Mutating a nanobody against an HTH marR-type domain-containing protein

The target is an HTH marR-type domain-containing protein: MTIPRFDELIHPSTRLTLVSTLAAVEWAEFAALRDRLEMSDSALSKQLSTLEEAGYVLSERRSNGRRRTVRVRLTDDGRAAFDGHVAALQAILEAARAPISVDD

The starting nanobody, numbered sequentially rather than by an antibody scheme: QVQLVESGGGLVQAGGSLRLSCAVSGRTSGTIIIGWFRQAPGKEREFVATIIEPIGMILYADSVKGRFTISRDTAKNMVFLQMNSLKIEDTALYYCAVLREIPGPSPDDFPLEFYWGQGTQVTVSS

Co-folded model of the target and the binder:
Amino acid sequence: MTIPRFDELIHPSTRLTLVSTLAAVEWAEFAALRDRLEMSDSALSKQLSTLEEAGYVLSERRSNGRRRTVRVRLTDDGRAAFDGHVAALQAILEAARAPISVDD
Amino acid sequence: QVQLVESGGGLVQAGGSLRLSCAVSGRTSGTIIIGWFRQAPGKEREFVATIIEPIGMILYADSVKGRFTISRDTAKNMVFLQMNSLKIEDTALYYCAVLREIPGPSPDDFPLEFYWGQGTQVTVSS
């Protein structure tokens, strides 16, 4: 059972999308993530740095012969934060009362 | 401002199907959630089916899982609810709704605001 916790770091649409993408895989290559999200190298690096400072993602350098690559994963803390944020959005939905013509 | 117009409601026999449509217009930037709520006479409004827009995640109320399907046509700015295997208990006024993140007075404050349509009536008969 996931305890709802609205996470202001994950809430912005760019970081929500990035974290959601990482939650669907074990590891993502930096280049693949950049291309999927249609971001520049610098924009993606900045977003990942923000998440890494919070302890939500981890970057790992890899060597595969002649190339160095970076792969990225969601940490256990990052996964818990994502799940908690989704649960918080769901709680908002379940608490919503329409302001339109309610006789209650 | 966001404007939401529902259509597709009506009278249908139990076990039947209906498809609801919602046309979305106006200021839609910052949309976090779009979807459907319902309110039966004498009851509180309840969540039915929604999409978390930035990530495409779909959430259903337990009472409709397996029977209702939400979908989105972003090119036409429409959201749909396919309702199958309708039960008398599904009788309600169905509202399209949007939850938007609104620029707040502080750069660290992103208030959330719901926008609602007028609703479309679904009546399920035995």
């Amino acid at each position: 059972m996931t305890i709802p916790r609205f996470d202001e770091l994950i809430h912005p649409s760019t970081r929500l999308t990035l974290v959601s993408t990482l939650a669907a895989v074990e590891w993502a290559e930096f280049a693949a993530l950049r291309d999927r999200l249609e971001m520049s190298d610098s924009a993606l690096s900045k977003q990942l740095s923000t998440l890494e400072e919070a302890g939500y993602v981890l970057s790992e350098r890899r060597s595969n012969g002649r190339r160095r690559t970076v792969r990225v994963r969601l940490t256990d803390d990052g996964r818990a934060a994502f799940d908690g944020h989704v649960a918080a959005l769901q709680a908002i939905l379940e608490a919503a009362r329409a302001p339109i013509s309610v006789d209650d | 401002q966001v404007q939401l117009v529902e259509s597709g409601g009506g009278l249908v026999q139990a076990g039947g199907s209906l498809r609801l449509s919602c046309a979305v217009s106006g200021r839609t930037s910052g949309t976090i959630i779009i979807g459907w709520f319902r309110q039966a006479p004498g009851k509180e409004r309840e969540f039915v089916a929604t999409i978390i827009e930035p990530i495409g995640m779909i959430l259903y109320a337990d009472s409709v899982k397996g029977r209702f399907t939400i979908s989105r046509d972003t090119a036409k700015n429409m959201v749909f609810l396919q309702m199958n295997s309708l039960k008398i208990e599904d009788t309600a006024l169905y509202y399209c709704a949007v939850l938007r993140e609104i620029p707040g007075p502080s750069p660290d404050d992103f208030p959330l605001e719901f926008y609602w349509g007028q609703g479309t009536q679904v009546t399920v008969s035995s």

All structures and binding outcomes described here are computed rather than measured.

The first candidate, I55S with D108K, is predicted to bind far more loosely than the starting sequence. The binder's I55, in CDR2, rests against target L16, S20 and F82, while its D108 only grazes target E8. The candidate cannot be placed reliably on the target. Losing a hydrophobic side chain at 55 is a plausible cause, though the mutations are not separated.

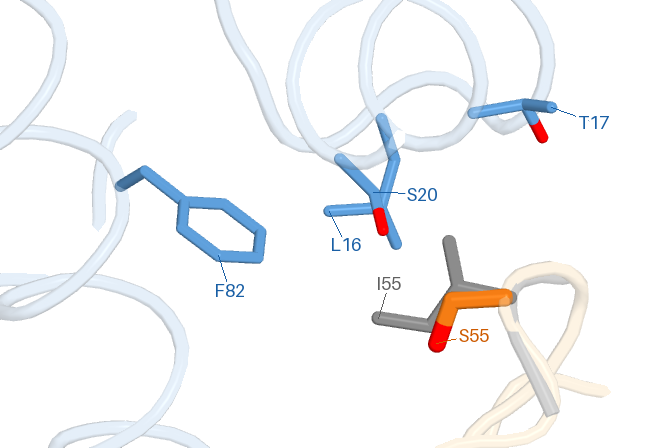
I55S overlaid on the earlier pose, with the old side chain gray, the new one orange and target L16, T17, S20 and F82 blue. Dashes in these pictures mark polar contacts in a single prediction; the description keeps to bonds found in a majority of the models.

Together, I32Y and R100V render the binder more potent in the prediction. In CDR1, I32 touches target H11 and L89. Tyrosine keeps both, reaches target L16, and hydrogen bonds to the side chain and backbone of H11. Binder R45 gains hydrogen bonds to the target backbone at A96 and R97, although binder L112 leaves target F6. Binder position 100 has no steady contact either way, so tyrosine seems the likelier contributor. Both mutations enter the parent sequence, the best design so far.

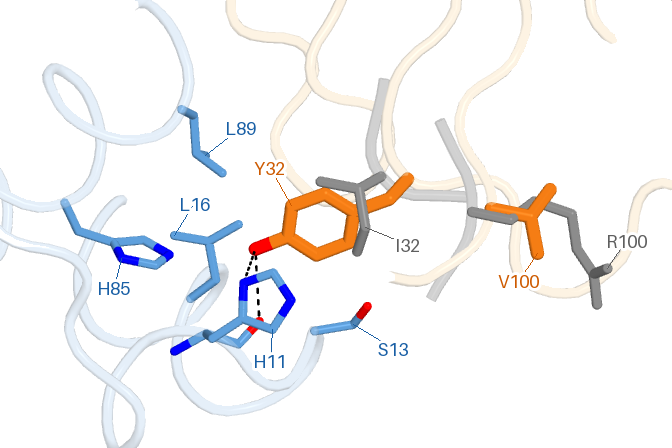
I32Y and R100V, with target H11, S13, L16, H85 and L89.

The F114L variant is expected to bind less strongly than the parent sequence. The CDR3 phenylalanine lies against target A96, which the smaller leucine hardly reaches. Binder R45 and W116 also lose contact with target A98, suggesting that the ring helps seat the neighboring framework.

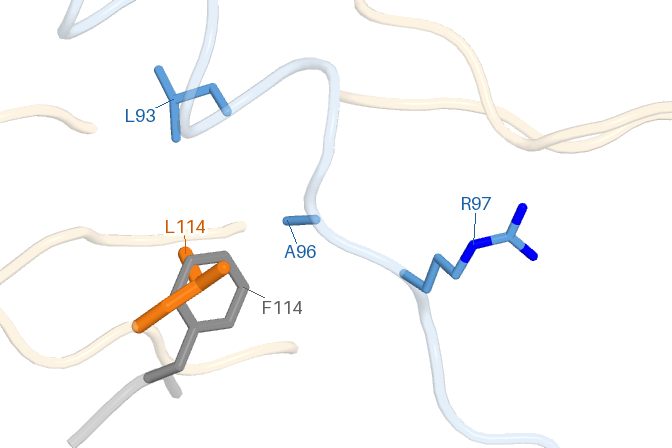
F114L, with target L93, A96 and R97.

The binder bearing Y32T and I34M is predicted to hold the target far less well than the parent sequence. Threonine cannot match the tyrosine's reach across target H11, L16 and L89, while binder I34 has no steady contact to lose. No dependable pose emerges, and either mutation could be responsible.

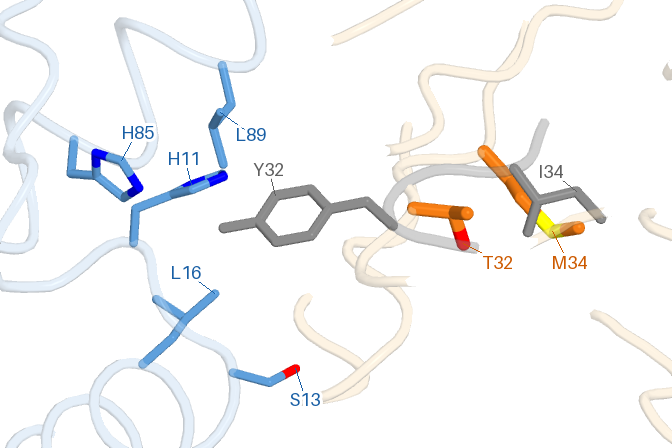
Y32T and I34M, with target H11, S13, L16, H85 and L89.

The candidate with M57L and P107E shows essentially unchanged computed binding. Leucine keeps the methionine's contact with target V86 but gives up F82, and the new CDR3 glutamate merely brushes target P12, R15 and K46. The effects may be small or may cancel, and neither mutation is kept.

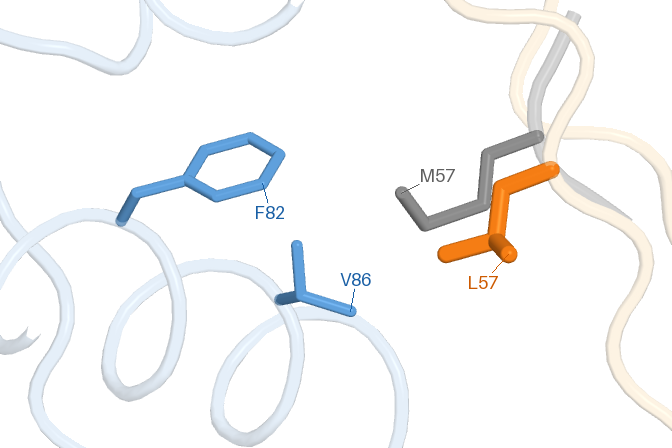
M57L, with target F82 and V86.

The predicted verdict on I33H with F110L is greatly reduced binding. Binder I33 sits against target L93, whereas binder F110 has no stable partner. The candidate's placement is uncertain, but a polar histidine would plausibly be a poor neighbor for that target leucine.

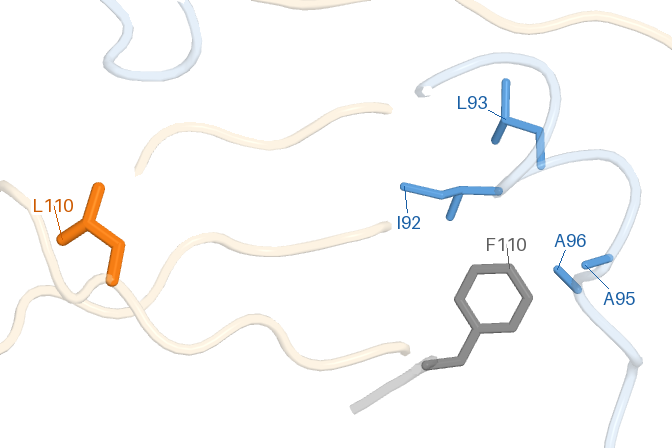
F110L overlaid on the earlier pose, with target I92, L93, A95 and A96.

With I52V and P54L, modelled binding is looser than in the parent sequence. Either residue at binder position 52 only skims target L16 and L89. Binder P54 touches target S13 and L16 and makes a backbone hydrogen bond to T17, but leucine retains only S13. Proline's rigidity may help shape CDR2 for this helix.

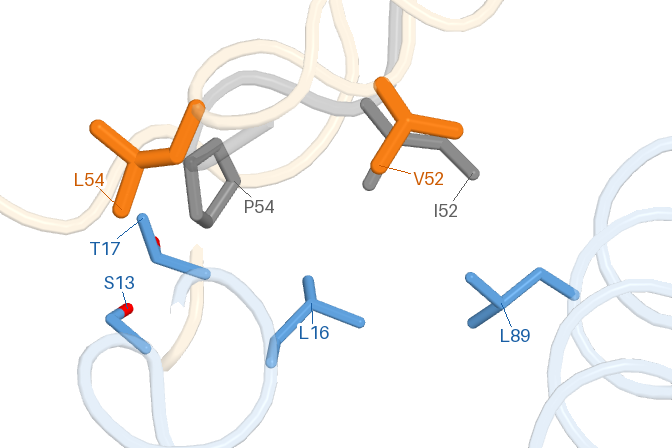
P54L and I52V, with target S13, L16, T17 and L89.

Y32P and P107M render the binder much less potent in the prediction. Binder P107 has no lasting contact, but replacing Y32 removes the side chain that hydrogen bonds to target H11. Proline may also distort CDR1, although there is no trustworthy pose to confirm this.

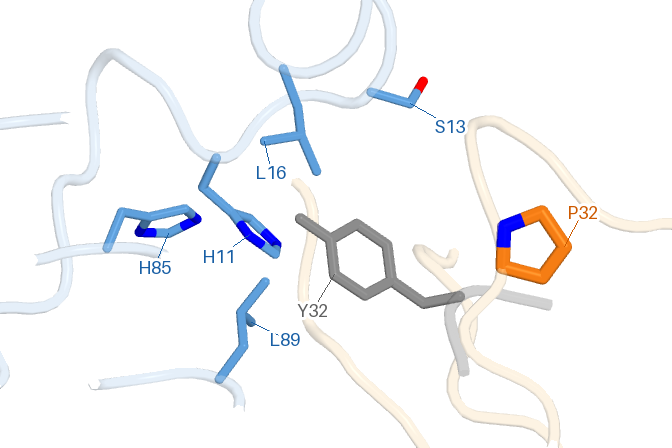
Y32P, with target H11, S13, L16, H85 and L89.

The variant with I52V and I55P is expected to bind far less strongly, and its position on the target is unresolved. Binder I55 normally covers target L16, T17, S20 and F82. Because I52V appeared earlier in a milder loss, suspicion falls on the proline, which offers less reach and restricts the backbone.

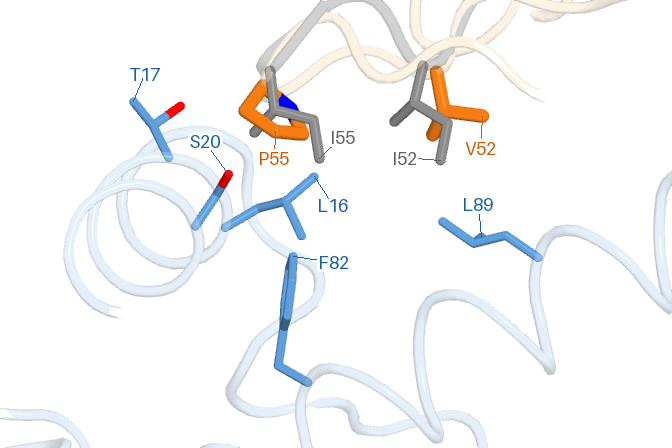
I55P and I52V overlaid on the earlier pose, with target L16, T17, S20, F82 and L89.

The binder bearing I55Q and P105R is predicted to adhere far worse than the parent sequence. No reliable complex is obtained. Binder P105 has no steady contact, whereas glutamine at 55 would bring a polar amide toward target L16 and F82. Serine, proline and glutamine here all accompany large losses, suggesting a need for hydrophobic bulk.

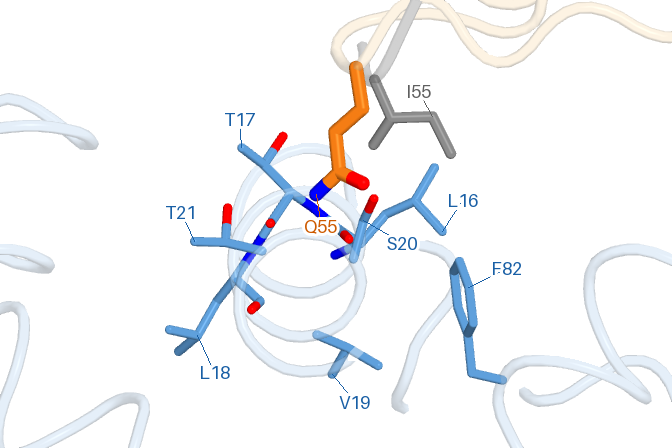
I55Q overlaid on the earlier pose, with target L16, T17, S20 and F82 among the residues drawn.

The candidate with I52Y and P105R shows poorer computed binding. The new tyrosine settles against target L16 and L89, but binder Y32 loses those same contacts, and the arginine finds no partner. The two tyrosines appear to compete for one patch, so a local gain need not help the whole interface.

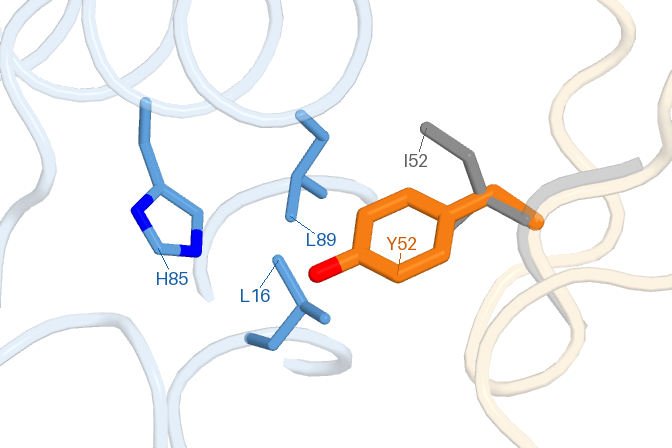
I52Y, with target L16, H85 and L89.

The predicted verdict on Y32T with I33L is improved binding, and this candidate becomes the parent sequence. Binder T32 has no steady contact, but L33 spans target L89 and L93, where isoleucine met only L93. Binder T31 now hydrogen bonds to the target backbone at H11 and S13, while CDR2 gives up some packing. CDR1 seems to resettle, with neighbors taking over the tyrosine's work. Y32T fared very differently beside I34M, so its companion matters.

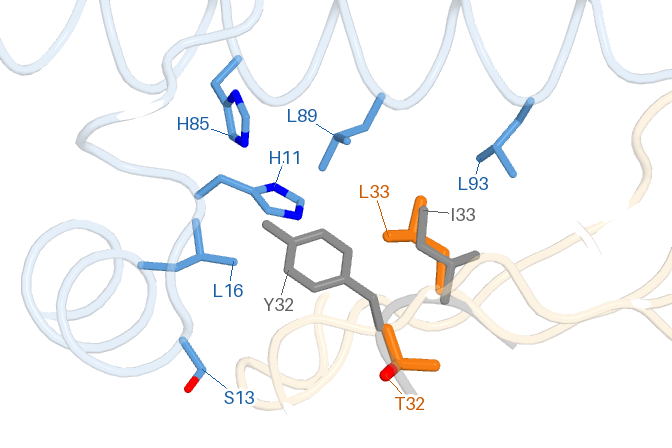
Y32T and I33L, with target H11, S13, L16, H85, L89 and L93.

With M57W, modelled binding is far looser than in the new parent sequence. Both side chains touch target F82 and V86, so the contacts do not explain the loss. Since leucine was tolerated earlier, the rigid indole may simply be too bulky.

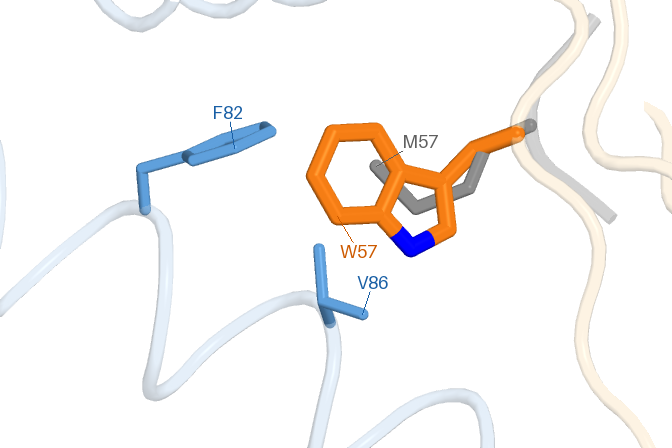
M57W, with target F82 and V86.

T31V and L112I are predicted to render the binder less potent. Valine resembles threonine in shape and stays against target H11 and L16, but it lacks the hydroxyl, and the hydrogen bonds to H11 and S13 disappear. Binder residue 112 moves from target F6 to I92, and the whole pose shifts. Either change could contribute.

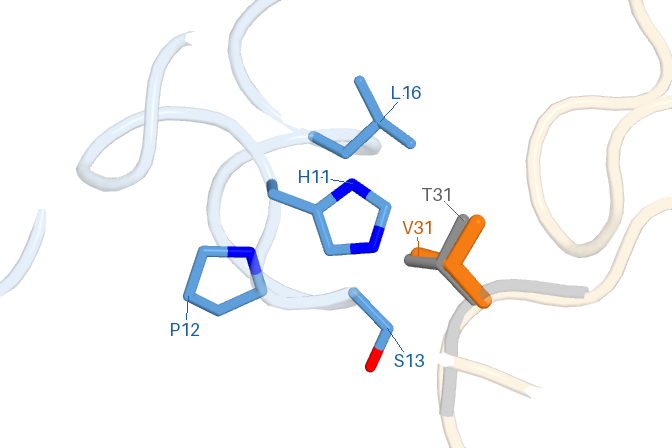
T31V, with target H11, P12, S13 and L16.

The variant with T50L and L99W is expected to bind much less strongly. Binder T50 rests on target L93, and binder L99 lightly touches target I92. Both replacements are larger and may crowd this helix, though the candidate has no well-defined pose to inspect.

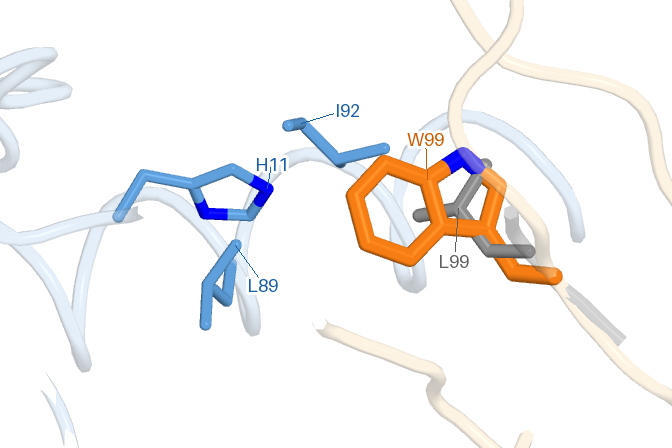
L99W, with target H11, L89 and I92.

The binder bearing F110L alone is predicted to hold the target better than the parent sequence, and the mutation is kept. In this background the CDR3 phenylalanine touches only target P12, whereas leucine meets E8, H11 and P12. The smaller, branched side chain apparently fits this target loop more closely. Its earlier setback may therefore reflect I33H or the different parent sequence.

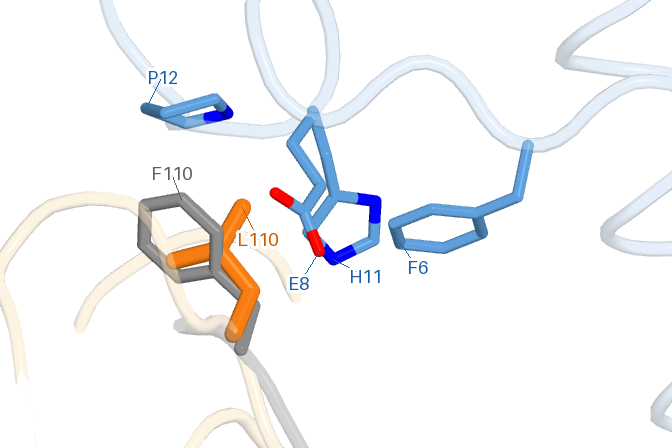
F110L, with target F6, E8, H11 and P12.

The candidate with T31L and L112F shows far poorer computed binding. Leucine at 31 loses the hydrogen bonds and only grazes target H11, L16 and L89. Phenylalanine at 112 trades target F6 for I92, as isoleucine did, and binder L33 again loses target L89. The loss may thus involve both loops.

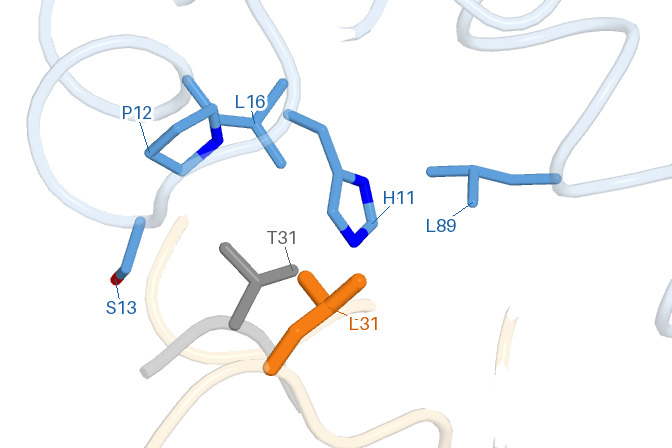
T31L, with target H11, P12, S13, L16 and L89.

The predicted verdict on T31K with L112M is sharply reduced binding, without a credible pose. A long, charged lysine seems ill suited to threonine's close approach to the target backbone at H11 and S13, although disturbing binder L112 beside target F6 may also matter.

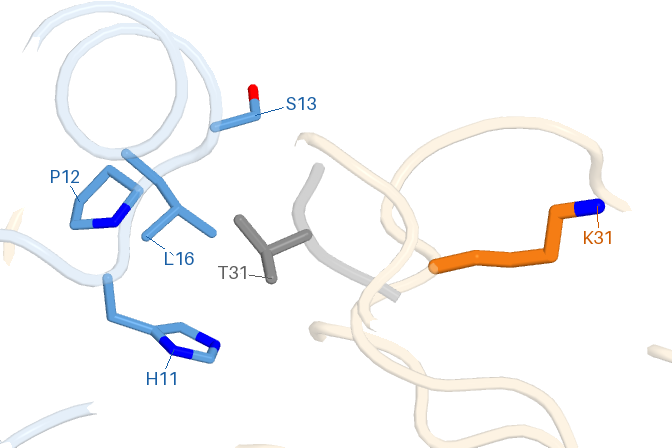
T31K overlaid on the earlier pose, with target H11, P12, S13 and L16.

The best design overall carries I32T, I33L, R100V and F110L relative to the start. Its interface is modelled with confidence, and it is predicted to bind far better than the starting nanobody.

Its sequence is: QVQLVESGGGLVQAGGSLRLSCAVSGRTSGTTLIGWFRQAPGKEREFVATIIEPIGMILYADSVKGRFTISRDTAKNMVFLQMNSLKIEDTALYYCAVLVEIPGPSPDDLPLEFYWGQGTQVTVSS

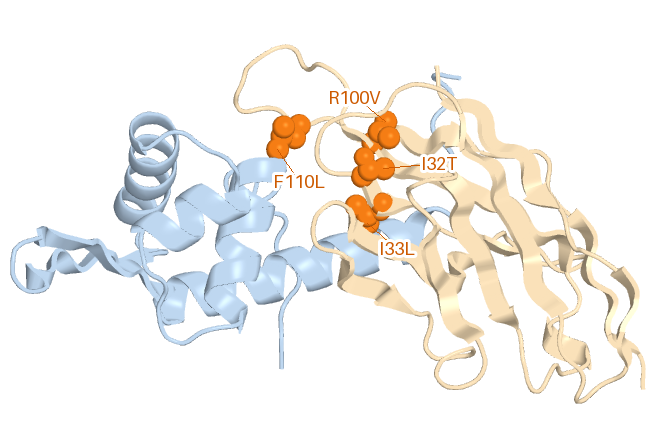
The final complex, with the target pale blue, the binder pale orange and side chains that differ from the start as orange spheres.

The predictions favor a binder that covers the target's helices with well-fitted, mostly hydrophobic side chains. Binder L33 meets target L89 and L93, binder I55 meets target L16, T17 and S20, and binder M57 meets target F82 and V86. The binder's F37, F47, T50 and F114 gather around target L93, while its leucines at 110 and 112 cover the target loop from F6 to P12. Polar recognition comes from a small hydroxyl-bearing residue at binder position 31, facing the target backbone at H11 and S13, and from a salt bridge between binder E44 and target R97.

The predictions also favor keeping the binder's proline at 54 and aromatic ring at 114. They disfavor tryptophan at 57 and, on the less certain evidence of paired mutations, polar residues at 33 or 55, proline at 32 or 55, added bulk at 50 and 99, tyrosines at both 32 and 52, and replacing T31 and L112.